Designing a minibinder against a Sporomusaceae sugar phosphotransferase

The binder covers a largely nonpolar surface made of two helical stretches and the loops beside them. This surface belongs to protein-N(Pi)-phosphohistidine--sugar phosphotransferase from Sporomusaceae, and the sequence used may be a single domain of that protein. All structures and outcomes here are computed, and none has been confirmed by experiment.

Target sequence: MSIELVRIDDRLIHGQVVMAWSKAVSIKRIVVIDDKVAKDLIRKMLLETVAPPGVKVSVLNTLDGIEYLKSNANDNEKLLLLFTNPATIVTLVENGVAITKVNIGGMSFMQGKTQLTKAVSLDEDDKNAFKALHKCGIILQIQVLPNDSPVDIMTKI

Starting binder, 94 residues: GKLVEFEYKLPNGKKLEITFKSDYSEWFEKVLYEQIQRLRNILKNKYSEKKVNIGIGVIKYFLEEMLDMSEEEAEEYLEKIVDALIEDVKEEEQ

A model of the two together, with the target as the first chain:
């Protein structure tokens, strides 16, 4: 497998944003890694069904996601890894998954979060997770669409 | 996005129309067509209520999350789609 993009977007597969990214990075599979979504069988089936043409969607919990990525290291399939939060990515990195860059596309505002941009709101747990990823040397860029100029999230936290 | 008027023609001659904004209209029209066709086949082949509900849920998810419709707009289209498909399947059985 070849990890072409690691993206945080808490709406997961929505709007025209996922289409733009799927085409821009020429991927064949989106792997959604999220414990809550993986337990929700209807949500999982909906995500797997609305895959872009020529693209498959897999929905895995965190442990199965780590196992999948380690077991399929020699596969030639091009992947987009999709997350709802940075903490799950910290867990992947701690378990030996090689990640060098994270795209932050969307983290919805909700009570208890501070809005950084129109697309990105964070709480203290989110900030701590991003700081942990940064300490690992991982590049963290806010970029909603492929044609947008990326913004280093560390300049805003 | 550009305004898109999607049209799905039923075998009984009736039409379903959905209006949305997109820069990827050809792709989204194909997805709408395929999912509506899939739901029609589920109804025609009399699959389980669970399978019908999943088919409806897929279209609802697409309208709300992919096309950014409000819940009210999505529900209005969904009712029209389901009613038209049920009527078409019944007419085919005659």
């Amino acid at each position: 497998m070849s990890i072409e993009l690691v993206r945080i977007d808490d709406r997961l597969i929505h709007g025209q944003v996922v289409m733009a990214w799927s085409k821009a990075v020429s991927i064949k599979r989106i792997v959604v890694i999220d414990d809550k979504v993986a337990k929700d069988l209807i949500r999982k089936m909906l995500l797997e069904t609305v895959a872009p043409p020529g693209v498959k969607v897999s929905v895995l919990n965190t442990l199965d996601g780590i196992e999948y990525l380690k077991s399929n290291a020699n596969d030639n399939e091009k992947l987009l890894l999709l997350f709802t939060n940075p903490a799950t990515i910290v867990t992947l990195v701690e378990n030996g998954v090689a990640i060098t860059k994270v795209n932050i596309g969307g983290m919805s505002f909700m009570q208890g979060k501070t809005q950084l941009t129109k697309a990105v709101s964070l709480d203290e747990d989110d900030k701590n997770a991003f700081k942990a990823l940064h300490k690992c040397g991982i590049i963290l860029q806010i970029q909603v669409l492929p044609n947008d100029s990326p913004v280093d999230i560390m300049t805003k936290i | 996005g550009k305004l898109v008027e999607f049209e799905y023609k039923l075998p009984n001659g009736k039409k379903l129309e959905i209006t949305f904004k997109s820069d990827y209209s050809e792709w989204f029209e194909k997805v709408l067509y395929e999912q509506i066709q899939r739901l029609r086949n589920i109804l025609k082949n009399k699959y389980s209520e669970k399978k019908v509900n999943i088919g409806i849920g897929v279209i609802k998810y697409f309208l709300e999350e992919m096309l950014d419709m409000s819940e009210e707009e999505a529900e209005e289209y969904l009712e029209k789609i389901v009613d038209a498909l049920i009527e078409d399947v019944k007419e085919e059985e005659q």

On the target, the site takes in I13 to M19 and L41 to P52. The binder faces it with helix 1, helix 2 and nearby loop residues. Each variant is made from the incumbent, the best design so far, and is compared with it. All mutations are in the binder.

What does Y61L do? In helix 2, Y61 lies against target L46 and V50 and hydrogen-bonds to the backbone of target I13.

Result: The variant is a better predicted binder and becomes the incumbent. L61 touches target I42, R43 and L46, binder F62 gains contact with L46 and V50, and binder V58 loses target T49. Leucine probably fits the target helix well enough, while leaving room for F62, to outweigh the lost hydrogen bond.

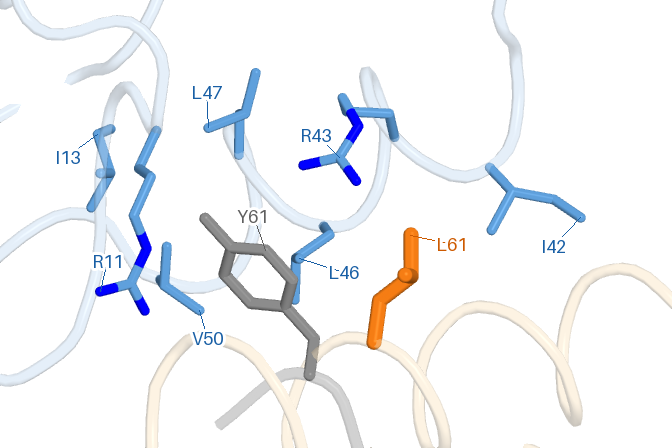
Y61L, with the old side chain in gray, the new one in orange and target residues, including I13, I42, R43, L46 and V50, in blue. These views use one predicted model apiece and draw its polar contacts as dashes; a bond that most other predictions lack is treated as absent in the text.

How does L61F compare? The leucine it replaces rests on target I42, R43 and L46.

Result: The modelled interface deteriorates, and L61 stays. F61 touches target L46 and V50, as tyrosine did, and binder F62 loses L46. A ring at 61 seems to compete with its neighbor for the same patch.

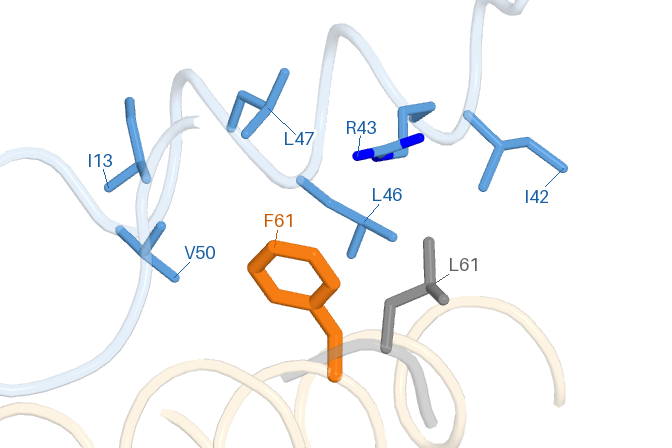
L61F among target I42, R43, L46 and V50.

What follows from N53R? N53, in helix 2, only grazes target I42.

Result: Predicted binding is about the same, and N53 is retained. Arginine makes equally marginal contact with I42, which suggests that this position lies at the edge of the interface.

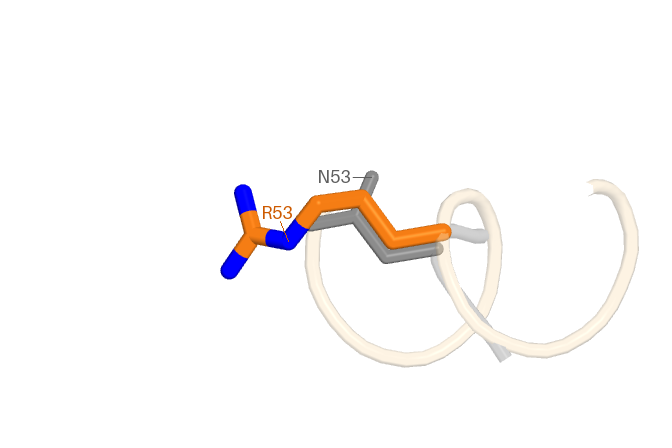
N53R, with no target residue near enough to be drawn.

What happens when K30Y, E34K and V58A are made together? K30 and E34, in helix 1, have no consistent contact with the target, while V58, in helix 2, sits against target M45 and L46.

Result: The combination is predicted to stabilize the complex, and all three mutations are carried forward. K34 lies against target T49 and hydrogen-bonds to its backbone, A58 keeps M45 and L46, and Y30 finds no lasting partner. Binder Y24 and W27 gain target G15, and binder V31 gains target V50. Binder E65 gives up its salt bridge to target R11 and its backbone hydrogen bond to G15. This variant alone cannot show which mutation is responsible.

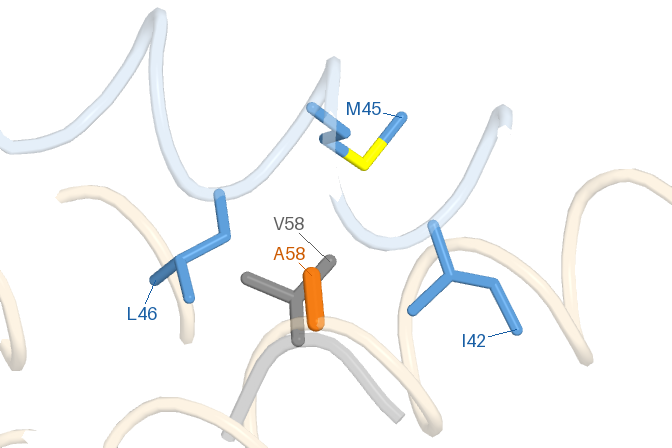
V58A beside target I42, M45 and L46.

What is the effect of Y24E? Y24, in a binder loop, touches target G15 and M19.

Result: The modelled interface holds about level, so the incumbent stands. E24 contacts target G15 and Q16 and hydrogen-bonds to the Q16 backbone, while binder W27 loses its hydrogen bond to the backbone of target V50. The gain and the loss may offset each other.

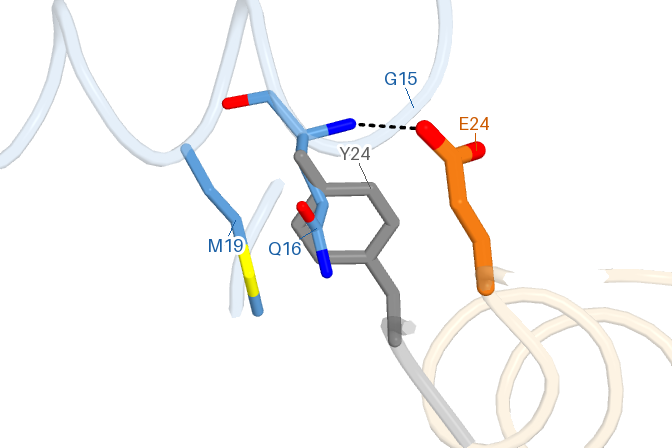
Y24E near target G15, Q16 and M19.

How does the complex respond to F62W? F62, in helix 2, covers target L46 and V50.

Result: This is a far poorer predicted binder, and F62 stays. W62 keeps L46 but not V50. Binder Y24, W27 and K34 also lose their packing against target G15, P52 and T49, respectively. Such scattered losses suggest that the larger ring disturbs how the whole binder sits.

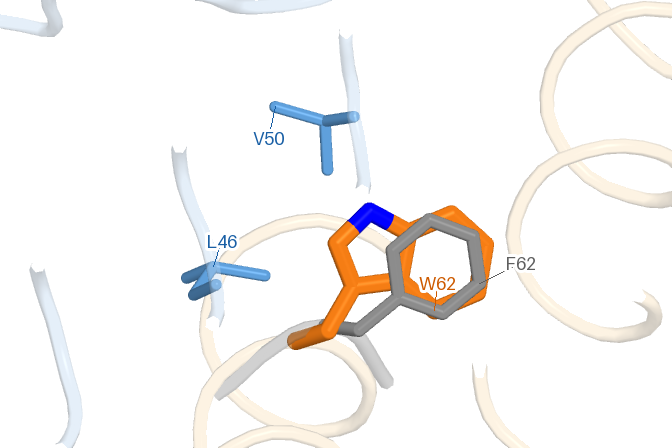
F62W with target L46 and V50.

What does A58V do on its own? A58 touches target M45 and L46, and the mutation restores the starting residue while leaving Y30 and K34 in place.

Result: Valine is predicted to destabilize the complex, so A58 remains. V58 touches the same residues, but binder Y24 and W27 lose target G15, and W27 loses its hydrogen bond to target V50. This isolates a benefit of alanine, whose small size probably lets the binder settle closer.

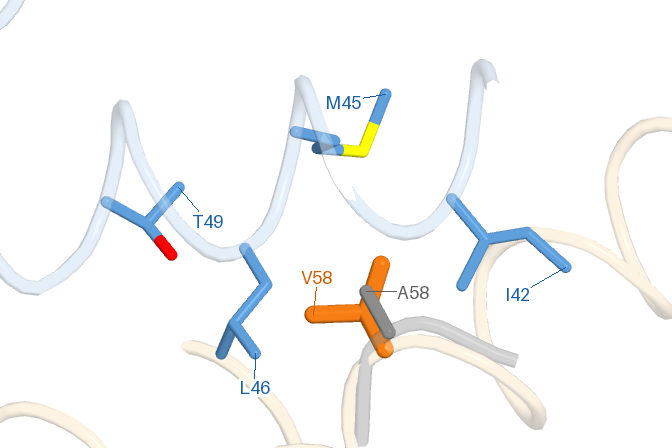
A58V next to target I42, M45, L46 and T49.

How does L61Y fare in this incumbent? L61 contacts target I42, R43 and L46, and tyrosine is the starting residue here.

Result: The modelled interface deteriorates sharply, and leucine is kept. Y61 recovers target L46, V50 and the hydrogen bond to I13, and the binder shifts on the target. Binder K21 and F28 reach target Q16, and Y24 reaches target A20, but Y24 and W27 leave G15 and W27 loses its bond to V50. The ring appears to favor a less suitable placement of the binder.

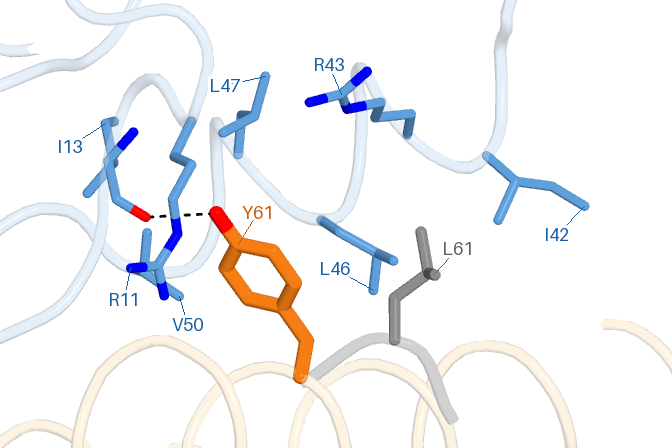
L61Y among target I13, I42, R43, L46 and V50.

What comes of G55A? G55, within helix 2, just brushes target M45.

Result: The modelled interface improves, and A55 joins the incumbent. Alanine also makes only glancing contact with M45, so the contacts do not explain the gain. One possibility is that alanine, which favors helices more than glycine does, steadies helix 2.

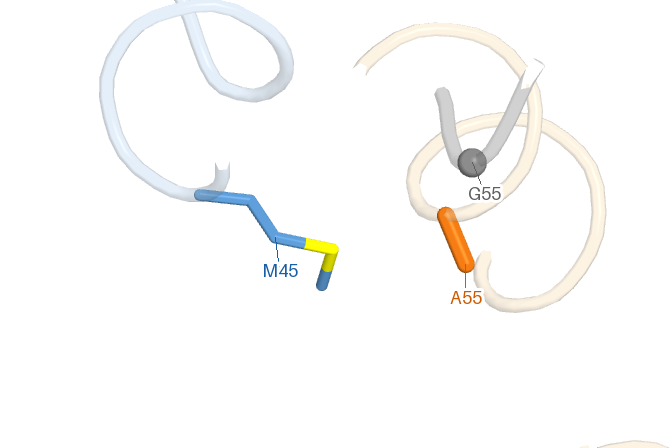
G55A beside target M45.

What does Y24E do with A55 present? In this incumbent, Y24 lies against target G15 and Q16.

Result: Predicted binding is again essentially unchanged, and Y24 stays. E24 touches Q16 alone, which suggests that little depends on an aromatic ring here.

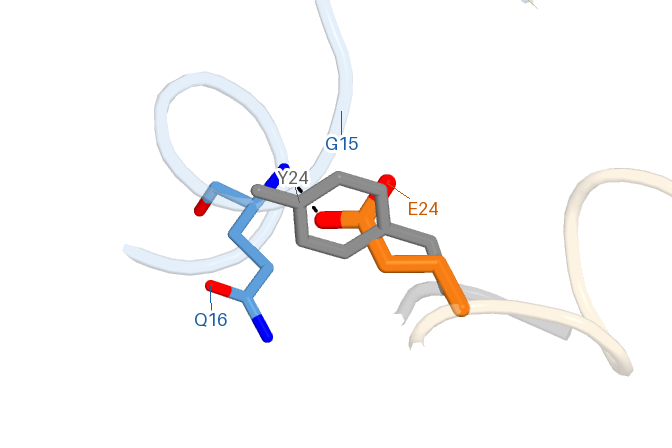
Y24E with target G15 and Q16.

How does F62L compare with the incumbent? The phenylalanine ring rests on target L46 and V50.

Result: The variant is a poorer predicted binder and is set aside. L62 reaches only L46, which binder M66 now touches too. At target T49, binder K34 loses its packing and binder Q35 trades packing for a hydrogen bond. Both leucine and tryptophan lose V50, so phenylalanine probably has the size and shape to span this patch.

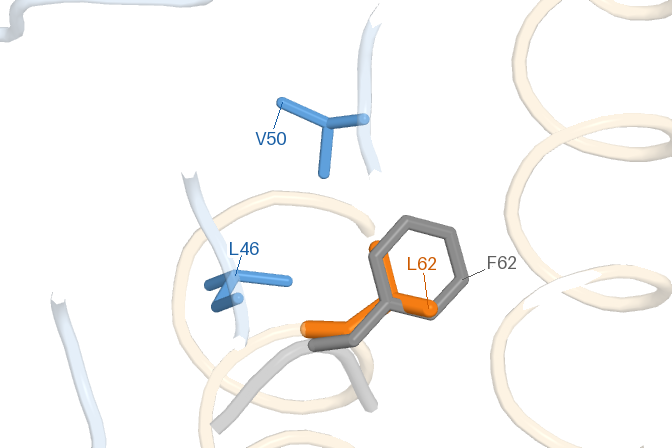
F62L next to target L46 and V50.

What happens with M66Y? M66, in helix 2, touches target V50.

Result: The mutation is predicted to stabilize the complex and is carried forward. Y66 lies against target I13, L46 and V50 and hydrogen-bonds to the I13 backbone. These resemble the contacts once made by Y61. From position 66, tyrosine can apparently supply them without displacing L61 or F62.

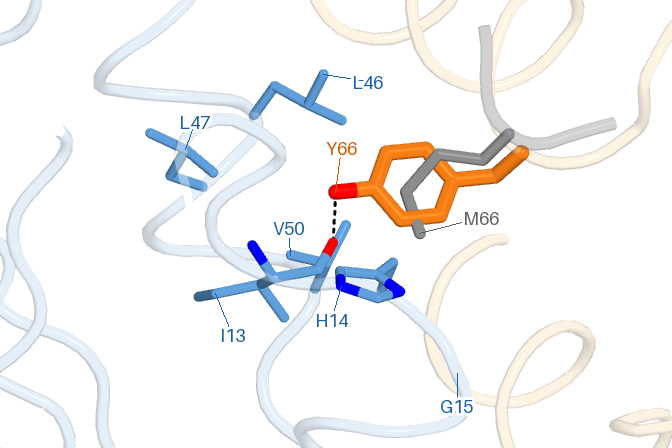
M66Y among target I13, H14, L46 and V50.

What does L61Y do alongside Y66? L61 still sits on target I42, R43 and L46.

Result: The variant is a much poorer predicted binder, and the incumbent stands. Its position on the target is too uncertain for contacts to be described. The two tyrosines might compete for the I13 backbone, although Y61 is also unfavorable without Y66.

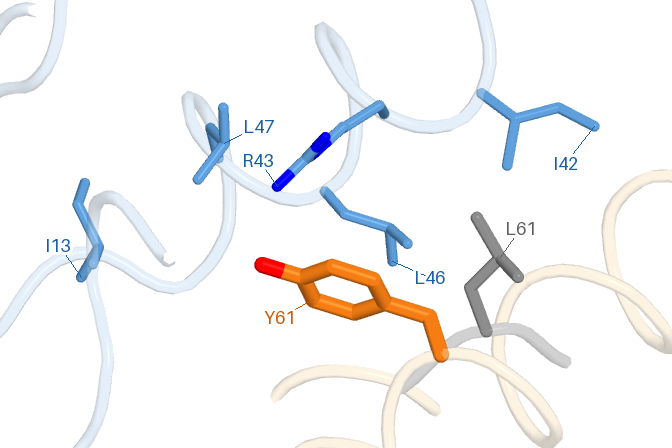
L61Y with target I13, I42, R43, L46 and L47.

What is the effect of I54M? I54, in helix 2, nestles against target L41, I42 and M45.

Result: Methionine is predicted to destabilize the complex greatly, so I54 is kept. No reliable placement of the binder emerges, leaving no contacts to explain the loss. The compact, branched isoleucine may fit this patch in a way that a longer, more flexible chain cannot.

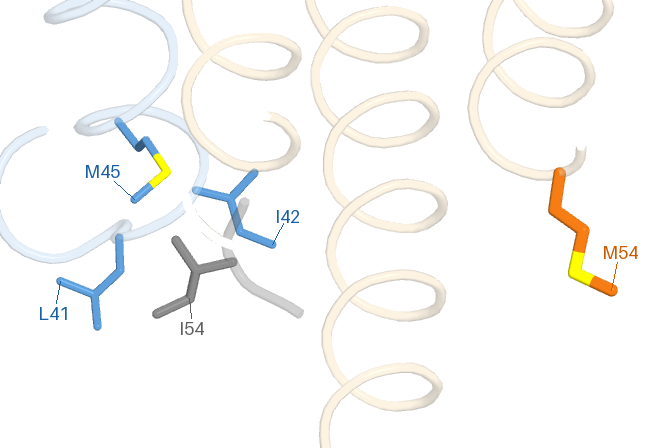
I54M, laid onto the earlier design's pose, beside target L41, I42 and M45.

How does Y24L fare? Here Y24 contacts target G15 and M19.

Result: The modelled interface is about as good as before, and Y24 remains. L24 touches target G15 and Q16. Aromatic, acidic and aliphatic side chains perform similarly, so this loop position seems tolerant.

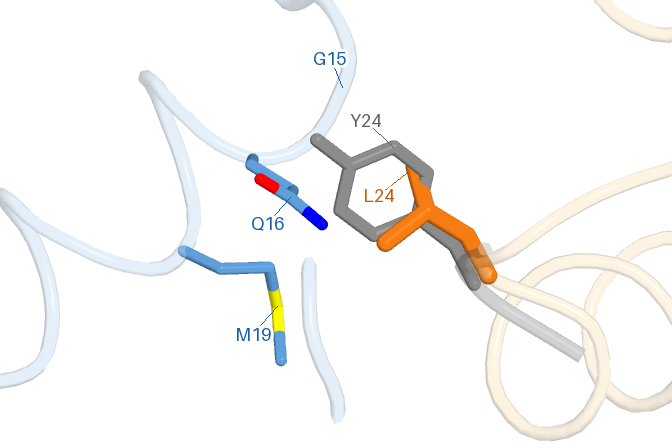
Y24L near target G15, Q16 and M19.

The best design overall is the incumbent established by M66Y, which carries K30Y, E34K, G55A, V58A, Y61L and M66Y. It is a far better predicted binder than the starting design, and its interface is modelled with confidence.

Final binder: GKLVEFEYKLPNGKKLEITFKSDYSEWFEYVLYKQIQRLRNILKNKYSEKKVNIAIGAIKLFLEEYLDMSEEEAEEYLEKIVDALIEDVKEEEQ

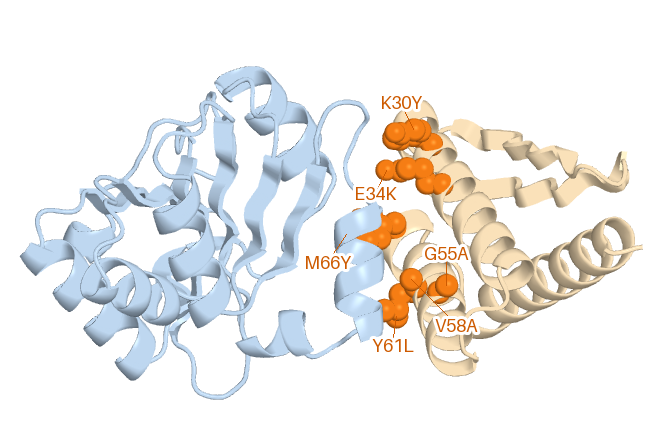
The whole final complex, with the target in pale blue, the binder in pale orange and side chains that differ from the start as orange spheres.

Against this target, the predictions favor a closely fitted nonpolar face on binder helix 2. That means isoleucine at 54 against target L41, I42 and M45, a small alanine at 58 against M45 and L46, leucine at 61 against I42, R43 and L46, and phenylalanine at 62 across L46 and V50. Tyrosine at 66 extends this face and hydrogen-bonds to the target I13 backbone. Alanine is preferred to glycine at 55, despite making little contact.

In helix 1, binder W27 lies among target H14, G15, V18, M19, V50 and P52 and hydrogen-bonds to the V50 backbone. Binder V31 also touches V50, and binder K34, Q35 and R38 gather around target T49. From helix 2, E65 forms a salt bridge with target R43. None of these binder residues is varied alone, so their importance is inferred from the modelled contacts.

The predictions disfavor phenylalanine or tyrosine at 61, tryptophan or leucine at 62, valine at 58 and methionine at 54, and they are indifferent to the mutations tried at 24 and 53. Along the target surface from L41 to V50, they favor side chains whose size and shape suit each position over added nonpolar bulk.